An antibody against an acidic patch of an HPt domain

An aspartate sat in the middle of this binding site, surrounded by other acidic residues and reached by both antibody chains. It belonged to an HPt domain-containing protein from Gammaproteobacteria bacterium RIFCSPLOWO2_02_FULL_56_15, the target for a series of antibody Fv variants. All structures and binding effects here were computed from models of the interface, not measured.

The target: MSNSKIPVTIDIDLEDLIPGFLTNRGKDLGTLRNALECSDFPVMQSIGHSLKGVGGGYGFDRMSEIGAAIENAARIKNVEQLKELIENYSDYLTRVEVRFE

The starting antibody: VH: QVQLKESGPGLVAPSQSLSITCTVSGFSLTIAAVHWVRQPPGKGLEWLGVISISGRTRYNSALMSRVSISKDNSKSQVFLKMKSLQTDDTAMYYCARQSPDEDDGLPGMAYWGQGTSVTVSS VL: QAVVTQESALTTSPGETVTLTCRSSTGAVGEGKRANWVQEKPDHLFTGLIGGASNRFPGVPARFSGSLIGDKAALTITGAQTEDEAIYFCALAINKDWVFGGGTKLTVL

A model of the two together, with the target as the first chain:
């Protein structure tokens, strides 16, 4: 089912930070879409790098993988790959379901 | 401004239980997680567990059968309980507050209490 | 169980740059291990310095910085001062536990 949730388990000591973190990730999606429209590859590369780091640090492993892929695609200016990756990121944010342990 | 202060029994006999209270001031327990850590004499630090803002707990996997953490937000108190004490549970016991996230930085154990000494002796 | 390894002791001089390292037996120290650095001064005075590998806590002097170098976490003191003589612990989040290293005794002569 394409709309199924993607469970992500996060340390309970980060619980208070997750709402703000996810809000900022939604802002990143908006910036990525605008940067793609404007062919601003340095901005997309920078956001990809940031998603790789903060995604990994919080425990959003798939987010980190998507961030790394965006960084690489932006570095080589692969527009078609960037379109697909940004939509994958959008889908991920819609489907992620945070659980705490 | 931010302060944590531990209060415990000092001396405990083997096989008895330990209760330590962490009293906090300068912040609400609804905004930050609190960790418990101990340091045996002449040794390093050992993490005991954490209680989240919503009251969920996680414990050191090696000790989880013996450790319990709870809190009372209205009293600004966090409680550590530990059962079946032995002499190697002798340590300084600390509570530590997690610092808030700023600019997507990850927080850590920023503010520590002064610690309370617990000796387990027959 | 995971082991976190630090240098047992380091010596530096005032004004020098010194780097302390923190290694995990379970693999590279990446962002997911959320490295913490804590300073212990006499008598059992603990102060948090760094969280999440690189986030300096409020009030911590700018000469303290955290980073990931190779497969380790690192604490760098740029322009060490005599009051920086202390024991420095790192802590890593590994498999739902926080695991402390043995601590590095820094001497500033």
């Amino acid at each position: 089912m394409s709309n199924s949730k993607i469970p992500v388990t996060i340390d309970i000591d980060l619980e208070d930070l997750i709402p703000g973190f996810l809000t900022n990730r939604g802002k990143d999606l908006g910036t990525l879409r605008n940067a793609l429209e404007c062919s601003d590859f340095p901005v997309m590369q920078s956001i990809g790098h940031s998603l790789k780091g903060v995604g990994g640090g919080y425990g959003f492993d798939r987010m980190s993988e998507i961030g790394a892929a965006i960084e690489n695609a932006a570095r080589i200016k692969n527009v078609e790959q960037l379109k697909e990756l940004i939509e994958n990121y959008s889908d991920y944010l819609t489907r992620v379901e945070v659980r705490f342990e | 401004q931010v302060q944590l202060k531990e209060s415990g029994p000092g001396l405990v006999a083997p096989s008895q239980s330990l209760s330590i209270t962490c009293t906090v001031s300068g912040f609400s327990l609804t905004i930050a997680a609190v960790h418990w850590v101990r340091q045996p004499p002449g040794k390093g630090l050992e993490w005991l567990g954490v209680i989240s803002i919503s009251g969920r707990t996680r414990y050191n996997s090696a000790l989880m059968s013996r450790v319990s953490i709870s809190k009372d937000n209205s009293k600004s108190q966090v409680f550590l309980k530990m059962k079946s004490l032995q002499t190697d549970d002798t340590a300084m016991y600390y509570c530590a507050r997690q610092s808030p996230d700023e600019d997507d930085g990850l927080p850590g154990m920023a503010y520590w209490g002064q610690g309370t000494s617990v000796t387990v002796s027959s | 169980q995971a082991v976190v390894t630090q240098e047992s002791a380091l010596t530096t001089s005032p004004g020098e740059t010194v780097t302390l390292t923190c290694r995990s037996s379970t693999g590279a120290v990446g962002e997911g291990k959320r490295a913490n650095w804590v300073q212990e001064k006499p008598d059992h005075l603990f102060t948090g310095l760094i969280g999440g590998a690189s986030n300096r806590f409020p009030g911590v002097p700018a000469r303290f910085s955290g980073s990931l170098i190779g497969d380790k976490a690192a604490l760098t003191i740029t322009g060490a001062q005599t009051e920086d003589e202390a024991i420095y612990f790192c802590a890593l989040a590994i498999n739902k536990d926080w695991v402390f290293g043995g601590g590095t005794k820094l001497t500033v002569l």

Antibody residues are marked HC or LC for heavy or light chain, and unmarked residues are the target's. Numbering runs sequentially along each chain rather than following an antibody scheme.

That central aspartate, Asp13, lay against HC Ala33 and HC His35, with Asp11, Glu15 and Asp16 close by. Ile12, Leu14 and Leu17 supplied nonpolar surface. The heavy chain's CDR3 loop also reached Asn24 and Arg25, while the light chain's CDR1 faced a glycine-rich helical stretch containing Gly53, Gly56 and Gly57. Each variant was built from the current lead and compared with it, beginning with the starting antibody.

The first variant combined HC Asp104→Tyr and LC Glu31→Asp. HC Asp104 had hydrogen-bonded to Asn24 and formed a salt bridge with Arg25, while LC Glu31 rested on Gly53. The variant was predicted to bind worse and was dropped. It could not be placed reliably on the target, though losing the charge that paired with Arg25 was a plausible cost.

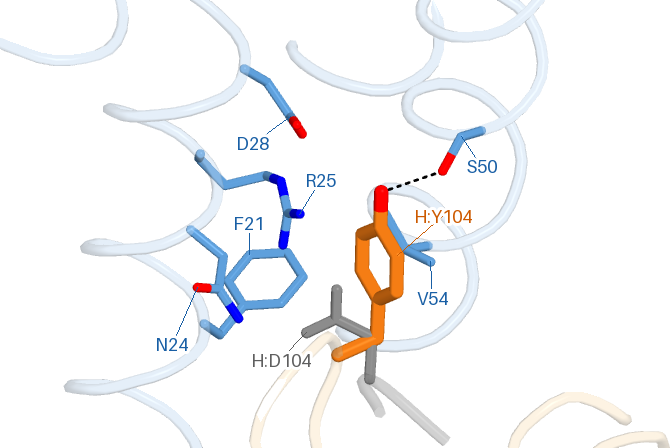
HC Asp104→Tyr near Asn24 and Arg25, with the old side chain in gray, the new one in orange and target residues in blue. The close-ups each come from a single predicted structure, whose polar contacts are dashed; the description keeps to bonds found in a majority of the models.

HC Asp104→Tyr was then paired with HC Gln98→Gly. The glutamine had lain against Asp13 and hydrogen-bonded to its backbone. Computed binding went down sharply, and the starting antibody stayed. No dependable structure emerged, but the mutations probably removed holds on separate parts of the site.

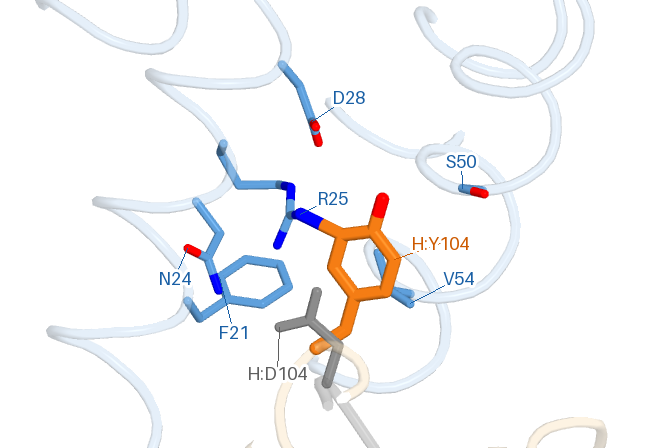
HC Asp104→Tyr among Phe21, Asn24, Arg25 and Asp28.

HC Gln98→Asn and LC Trp98→Arg each replaced a residue that hydrogen-bonded to Asp13. Predicted affinity rose, making this the current lead. HC Asn98 kept the backbone bond and added one to the Asp13 side chain, while LC Arg98 formed salt bridges with Asp11 and Asp13. Nearby, HC Arg56 gained contacts with Glu15 and Phe100, and HC Arg58 lost its bonds to Asp11 and Glu101. A positive charge likely suited the neighboring aspartates, although neither mutation was tested alone.

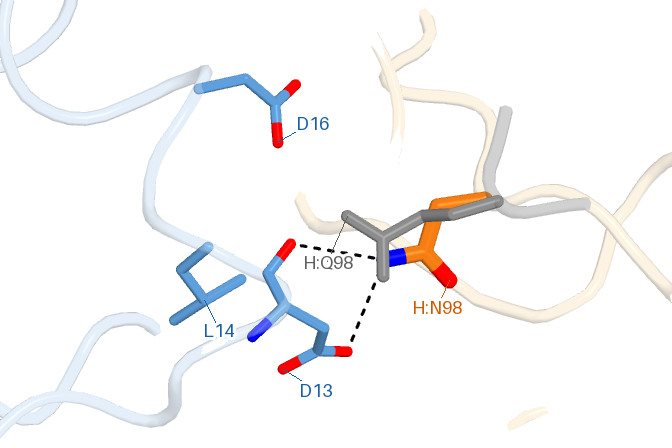
HC Gln98→Asn beside Asp13, Leu14 and Asp16.

Next came HC Ser54→Pro, HC Leu106→Ile and LC Arg34→Lys. The serine had hydrogen-bonded to Glu15, the leucine had covered Gly57 and Tyr58, and the arginine had paired with Asp11 and Asp13 while touching Leu14 and Gly57. The set was predicted to destabilize the complex severely and was discarded. Its binding geometry was uncertain. Proline cannot donate serine's hydrogen bond, and lysine lacks arginine's broad, forked tip, so either could have mattered.

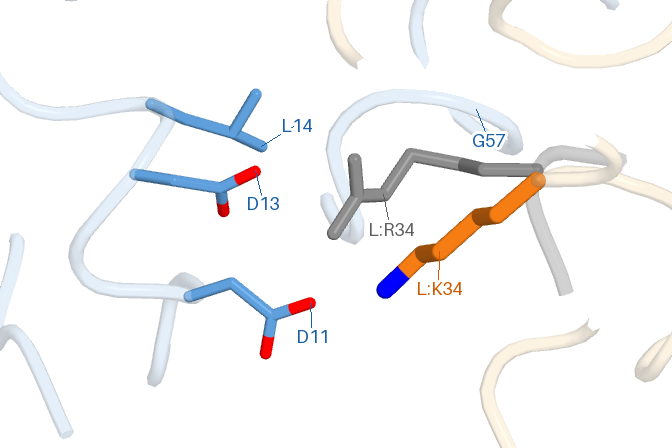
LC Arg34→Lys near Asp11, Asp13 and Leu14, with the variant overlaid on the earlier design's pose.

Another variant carried HC Arg56→Tyr, HC Pro100→Val and HC Leu106→Phe. The arginine had lain along Ile12 and Phe100 and paired with Glu15, the proline had grazed Leu17, and the leucine had met Gly57 and Tyr58. Predicted affinity fell steeply, so the current lead stood. HC Tyr56 retained only Ile12, HC Val100 brushed Asp16, and HC Phe106 scarcely reached Leu17 and Tyr58. The aromatic rings apparently gave up a salt bridge and some packing for little return.

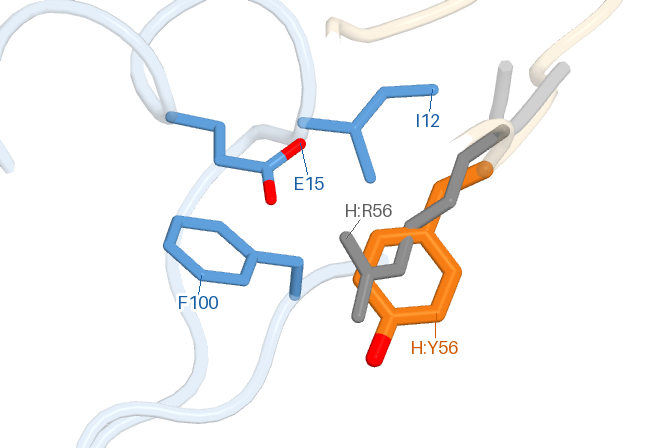
HC Arg56→Tyr with Ile12, Glu15 and Phe100.

HC Ile53→His and HC Asp103→Tyr changed an isoleucine lying against Glu15 and Asp16 and an aspartate just within reach of Asn24. The pair was expected to help, and both mutations were kept. HC His53 had the same partners as before. HC Tyr103 settled against Asn24, made backbone hydrogen bonds with it and also bonded to Asp28, while HC Asn98 switched from Asp13 to Asp16. The gain may have come from tyrosine's reach, a more polar neighbor for the acids, or both.

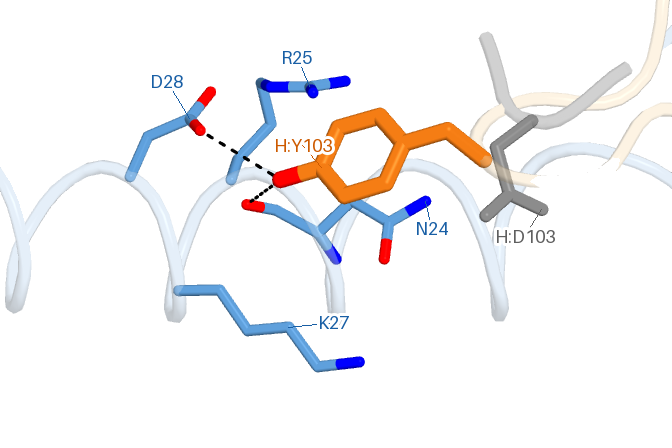
HC Asp103→Tyr beside Asn24, Lys27 and Asp28.

HC Ser54→Lys and HC Leu106→Ser followed. The original serine bonded to Glu15, and the leucine by now only skimmed Leu17. Computed binding went down, and neither was adopted. HC Lys54 leaned on Glu15 without forming a salt bridge, HC Ser106 remained marginal, and HC Tyr103 lost its bond to Asp28. An opposite charge nearby seemed a poor substitute for a well-placed hydroxyl.

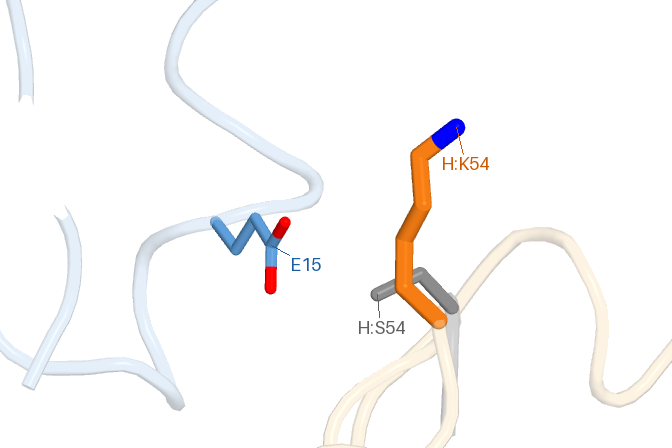
HC Ser54→Lys next to Glu15.

HC Asn98→Asp and LC Arg98→Trp replaced the residues making a hydrogen bond to Asp16 and salt bridges to Asp11 and Asp13, respectively. This variant was predicted to bind far worse and was set aside. Neither new residue held a consistent contact, and the antibody shifted, taking HC His35 and HC Val50 off Asp13. Adding negative charge while removing positive charge probably made a poor match for this acidic patch.

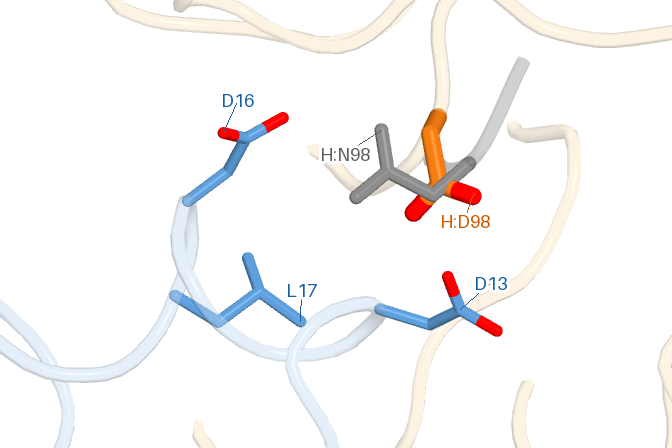
HC Asn98→Asp near Asp13, Asp16 and Leu17.

HC Ser52→Lys came with LC Glu31→Asn. The serine had nestled against Ile12 and Glu15, hydrogen-bonding to the latter, and the glutamate had touched Gly53 and Gly56. The mutations were expected to hurt badly, leaving the current lead in place. Modelling gave no trustworthy arrangement, but lysine may have been too long for the serine's space.

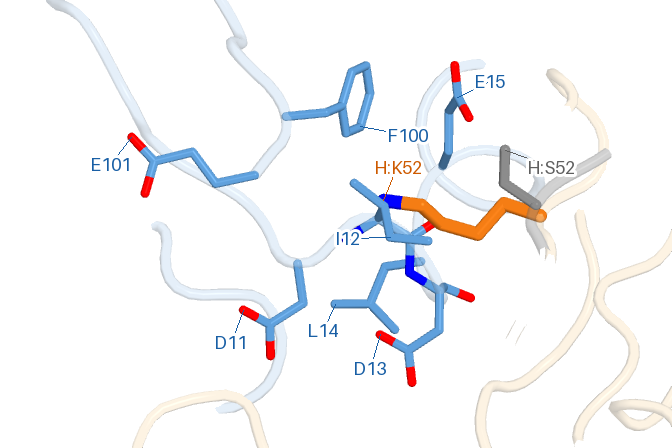
HC Ser52→Lys near Ile12, Asp13 and Glu15, with the variant overlaid on the earlier design's pose.

HC Asn98→Arg and LC Glu31→Thr altered the partner of Asp16 and the residue over Gly53 and Gly56. Predicted affinity fell, and the variant was dropped. HC Arg98 formed a salt bridge with Asp16 and touched Leu17, while LC Thr31 kept only Gly56. However, HC Pro107 lost Leu17 and LC Lys96 lost a salt bridge to Asp11, suggesting that fitting the new residues disturbed other contacts.

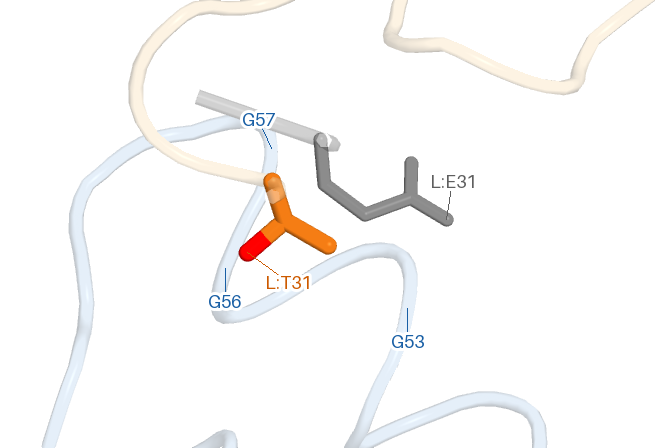
LC Glu31→Thr facing Gly53, Gly56 and Gly57.

The next variant combined HC Asp101→Gly, HC Leu106→Ile and LC Glu31→Val. The aspartate had no regular partner, the leucine grazed Leu17, and the glutamate lay over Gly53 and Gly56. Computed binding went up, and this became the current lead. LC Val31 sat on Gly56 and Gly57, the heavy-chain replacements stayed peripheral, and HC Tyr103 let go of Asp28. A compact nonpolar side chain may have suited the exposed glycine backbone, and shedding negative charge may have eased repulsion from the target.

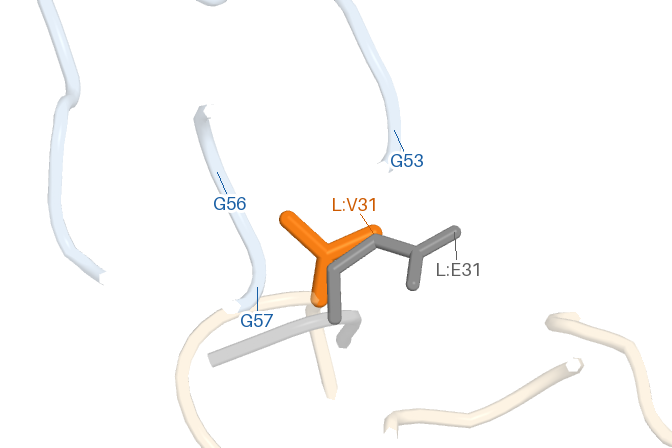
LC Glu31→Val facing Gly53, Gly56 and Gly57.

HC Ile31→Glu, LC Gly32→Ala and LC Phe57→Val were tried together. The isoleucine had brushed Asp16, the glycine had brushed Gly56, and the phenylalanine had no lasting target contact. They were predicted to stabilize the complex and were carried forward. HC Glu31 and LC Ala32 made only glancing contacts, and LC Val57 made no consistent ones. Elsewhere, LC Arg34 gained a hydrogen bond to the Gly57 backbone, but the mutated residues' own contacts did not explain the result.

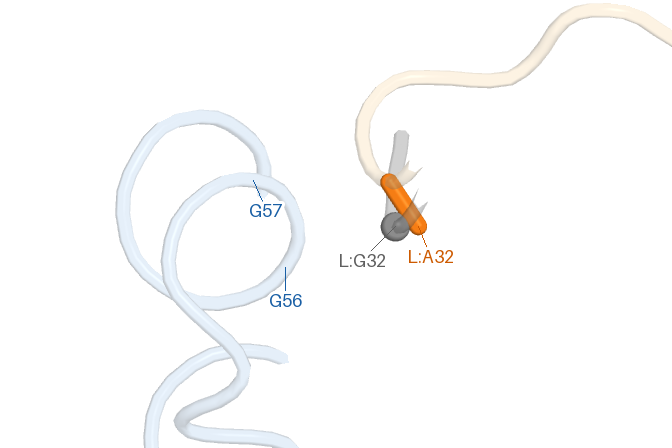
LC Gly32→Ala beside Gly56 and Gly57.

HC Ser52→Tyr and HC Thr57→Glu replaced the serine touching Ile12 and Glu15 and a threonine at the fringe of Ile12. Predicted affinity fell a long way, and both were discarded. HC Tyr52 hydrogen-bonded to Asp13 instead of Glu15, and HC Glu57 found no stable partner. HC Ala33 and HC His35 lost Asp13, as though the large ring had displaced them.

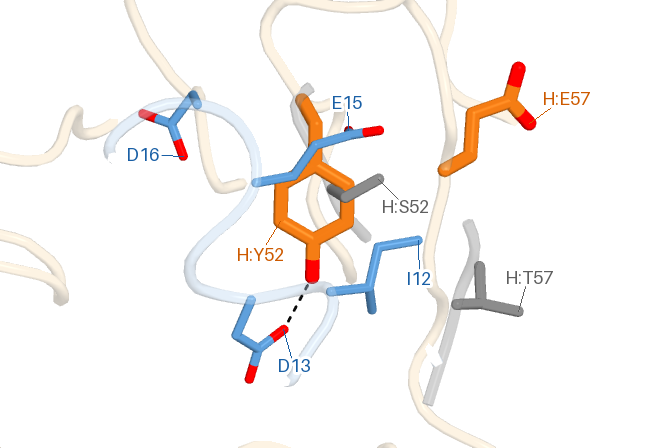
HC Ser52→Tyr and HC Thr57→Glu with Ile12, Asp13 and Glu15.

HC Glu31→Ile and HC Asn98→Gln restored starting residues, alongside LC Val31→Asp. The glutamate had grazed Asp16, the asparagine had bonded to it, and the valine had covered Gly56 and Gly57. The variant was predicted to bind worse and was not kept. HC Gln98 contacted Asp13, Asp16 and Leu17, but LC Asp31 came away from the target and LC Arg34 lost its bond to Gly57. Poorer contact along the glycines was one likely cause.

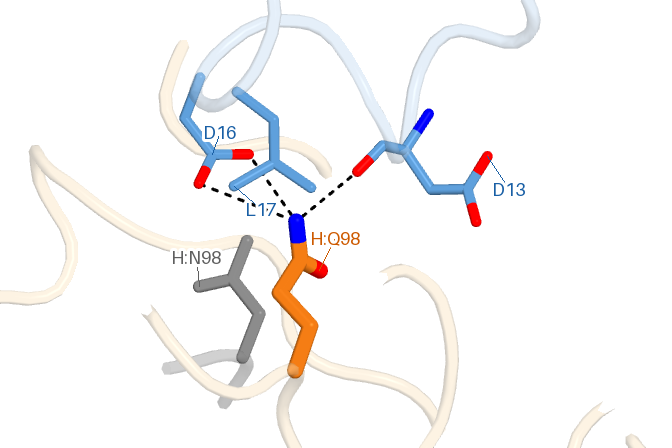
HC Asn98→Gln among Asp13, Asp16 and Leu17.

Then came HC Arg56→Gly, HC Arg58→Lys and HC Asn98→Thr. Both arginines had rested on Ile12, with HC Arg56 also engaging Phe100 and Glu15, and the asparagine had bonded to Asp16. The combination was expected to hurt, so the current lead remained. HC Lys58 kept Ile12 and gained a salt bridge to Asp11, but HC Gly56 hardly reached Ile12 and HC Thr98 lost Asp16. Those losses probably outweighed the new charge pair.

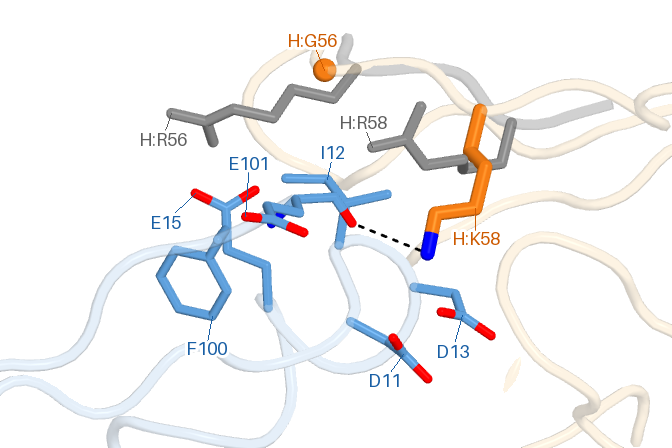
HC Arg58→Lys and HC Arg56→Gly near Asp11, Ile12, Glu15 and Phe100.

HC Ala33→Val, HC Ser52→Asp and HC Asp104→Glu changed the alanine against Asp13, the serine bonded to Glu15, and the aspartate holding Asn24 and Arg25. Computed binding went down substantially, and the set was rejected. HC Val33 touched Asp13 and Asp16, and HC Glu104 kept its predecessor's bonds while adding Phe21. HC Asp52 put a negative charge close to Glu15, making repulsion the clearest suspect, although HC Gly105 also lost a backbone hydrogen bond to Tyr58.

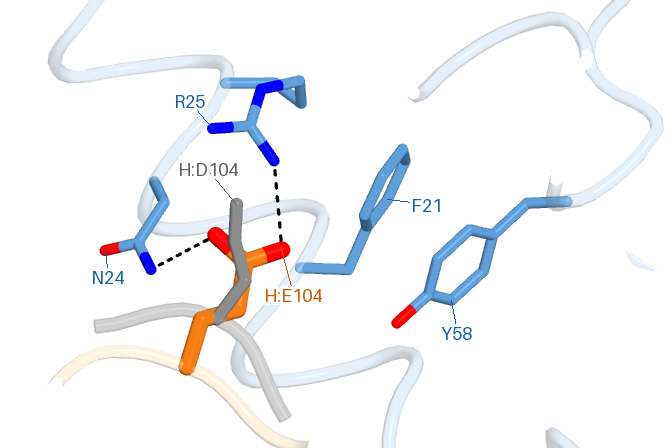
HC Asp104→Glu with Phe21, Asn24, Arg25 and Tyr58.

Another variant carried HC Gly105→Ser, LC Arg34→Tyr and LC Arg98→Glu. The glycine's backbone had bonded to Tyr58, and both arginines had paired with Asp11 and Asp13. It was predicted to destabilize the complex greatly and went no further. Its contacts could not be assigned with confidence, but removing the arginines and facing the aspartates with a glutamate likely turned attraction into repulsion.

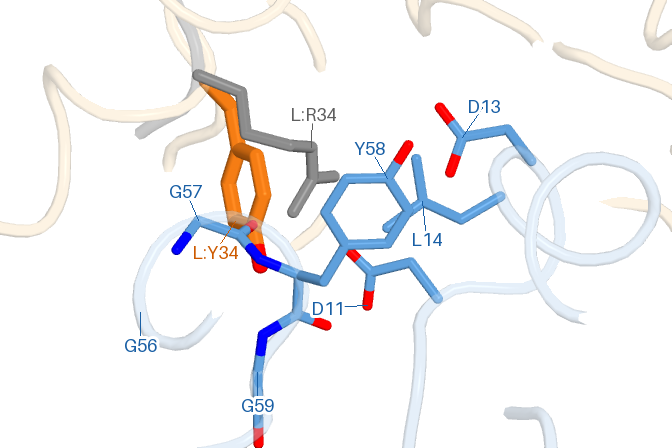
LC Arg34→Tyr near Asp11, Asp13 and Gly57, with the variant overlaid on the earlier design's pose.

HC His53→Ile, HC Tyr103→Asp and LC Val31→Asp replaced the histidine against Glu15 and Asp16, the tyrosine on Asn24, and the valine over Gly56 and Gly57. Predicted affinity fell, and the current lead held. HC Ile53 kept the same partners, HC Asp103 retained only its backbone bond to Asn24, and LC Asp31 again disengaged. LC Arg34 also lost Asp13 and Leu14. Reduced packing and added negative charge could both have contributed.

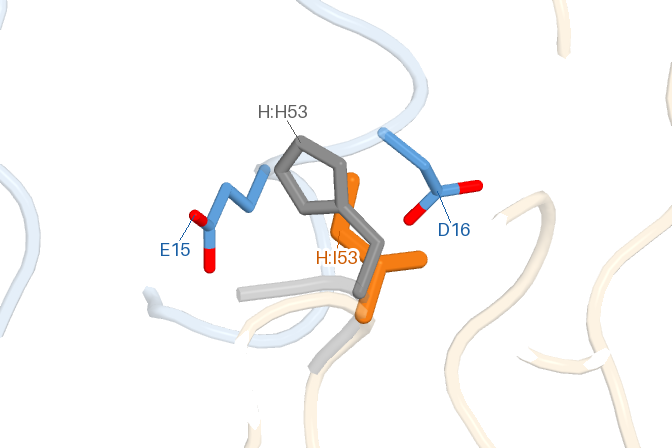
HC His53→Ile beside Glu15 and Asp16.

The best design overall was therefore the one completed by HC Ile31→Glu, LC Gly32→Ala and LC Phe57→Val. It also carried HC Ile53→His, HC Gln98→Asn, HC Asp101→Gly, HC Asp103→Tyr, HC Leu106→Ile, LC Glu31→Val and LC Trp98→Arg. It was predicted to bind far better than the starting antibody, with a confidently modelled interface.

The final antibody: VH: QVQLKESGPGLVAPSQSLSITCTVSGFSLTEAAVHWVRQPPGKGLEWLGVISHSGRTRYNSALMSRVSISKDNSKSQVFLKMKSLQTDDTAMYYCARNSPGEYDGIPGMAYWGQGTSVTVSS VL: QAVVTQESALTTSPGETVTLTCRSSTGAVGVAKRANWVQEKPDHLFTGLIGGASNRVPGVPARFSGSLIGDKAALTITGAQTEDEAIYFCALAINKDRVFGGGTKLTVL

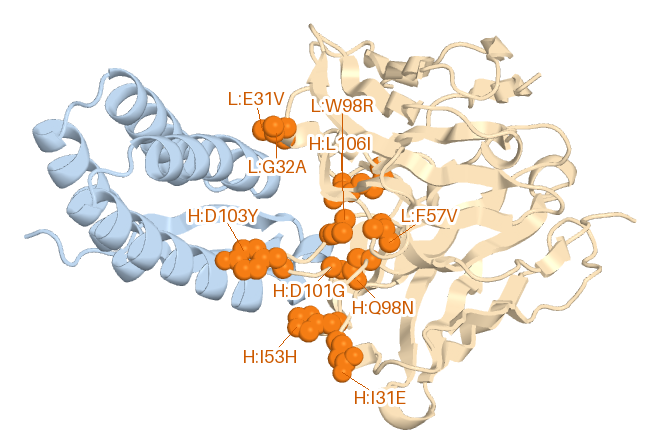
The whole final complex, with the target in pale blue, the antibody in pale orange and side chains that differ from the start as orange spheres.

Because mutations always came in groups, preferences at single positions remained inferences. Above all, the predictions favored positive charge facing Asp11 and Asp13: arginine at LC positions 34 and 98, supported by LC Lys96. Around Glu15 they favored the small hydrogen-bonding side chains of HC Ser52 and HC Ser54, plus HC Arg56, which supplied both a salt bridge and packing against Ile12 and Phe100. Asp16 was best served by polar neighbors, HC Asn98 and HC His53. Near Asn24 and Arg25 the preferred charge reversed, with HC Asp104 beside the aromatic HC Tyr103. Compact nonpolar residues filled out the interface, with HC Val50 on Ile12, HC Pro107 on Leu14 and Leu17, and LC Val31 on the glycines.

The predictions went against variants with bulk or charge at HC position 52, aspartate at LC position 31, or new acids directly facing the acidic patch, and against those that gave up the interface arginines. Extra positive charge was not enough in itself. It was favored where it could form salt bridges while leaving the surrounding packing and hydrogen bonds largely intact.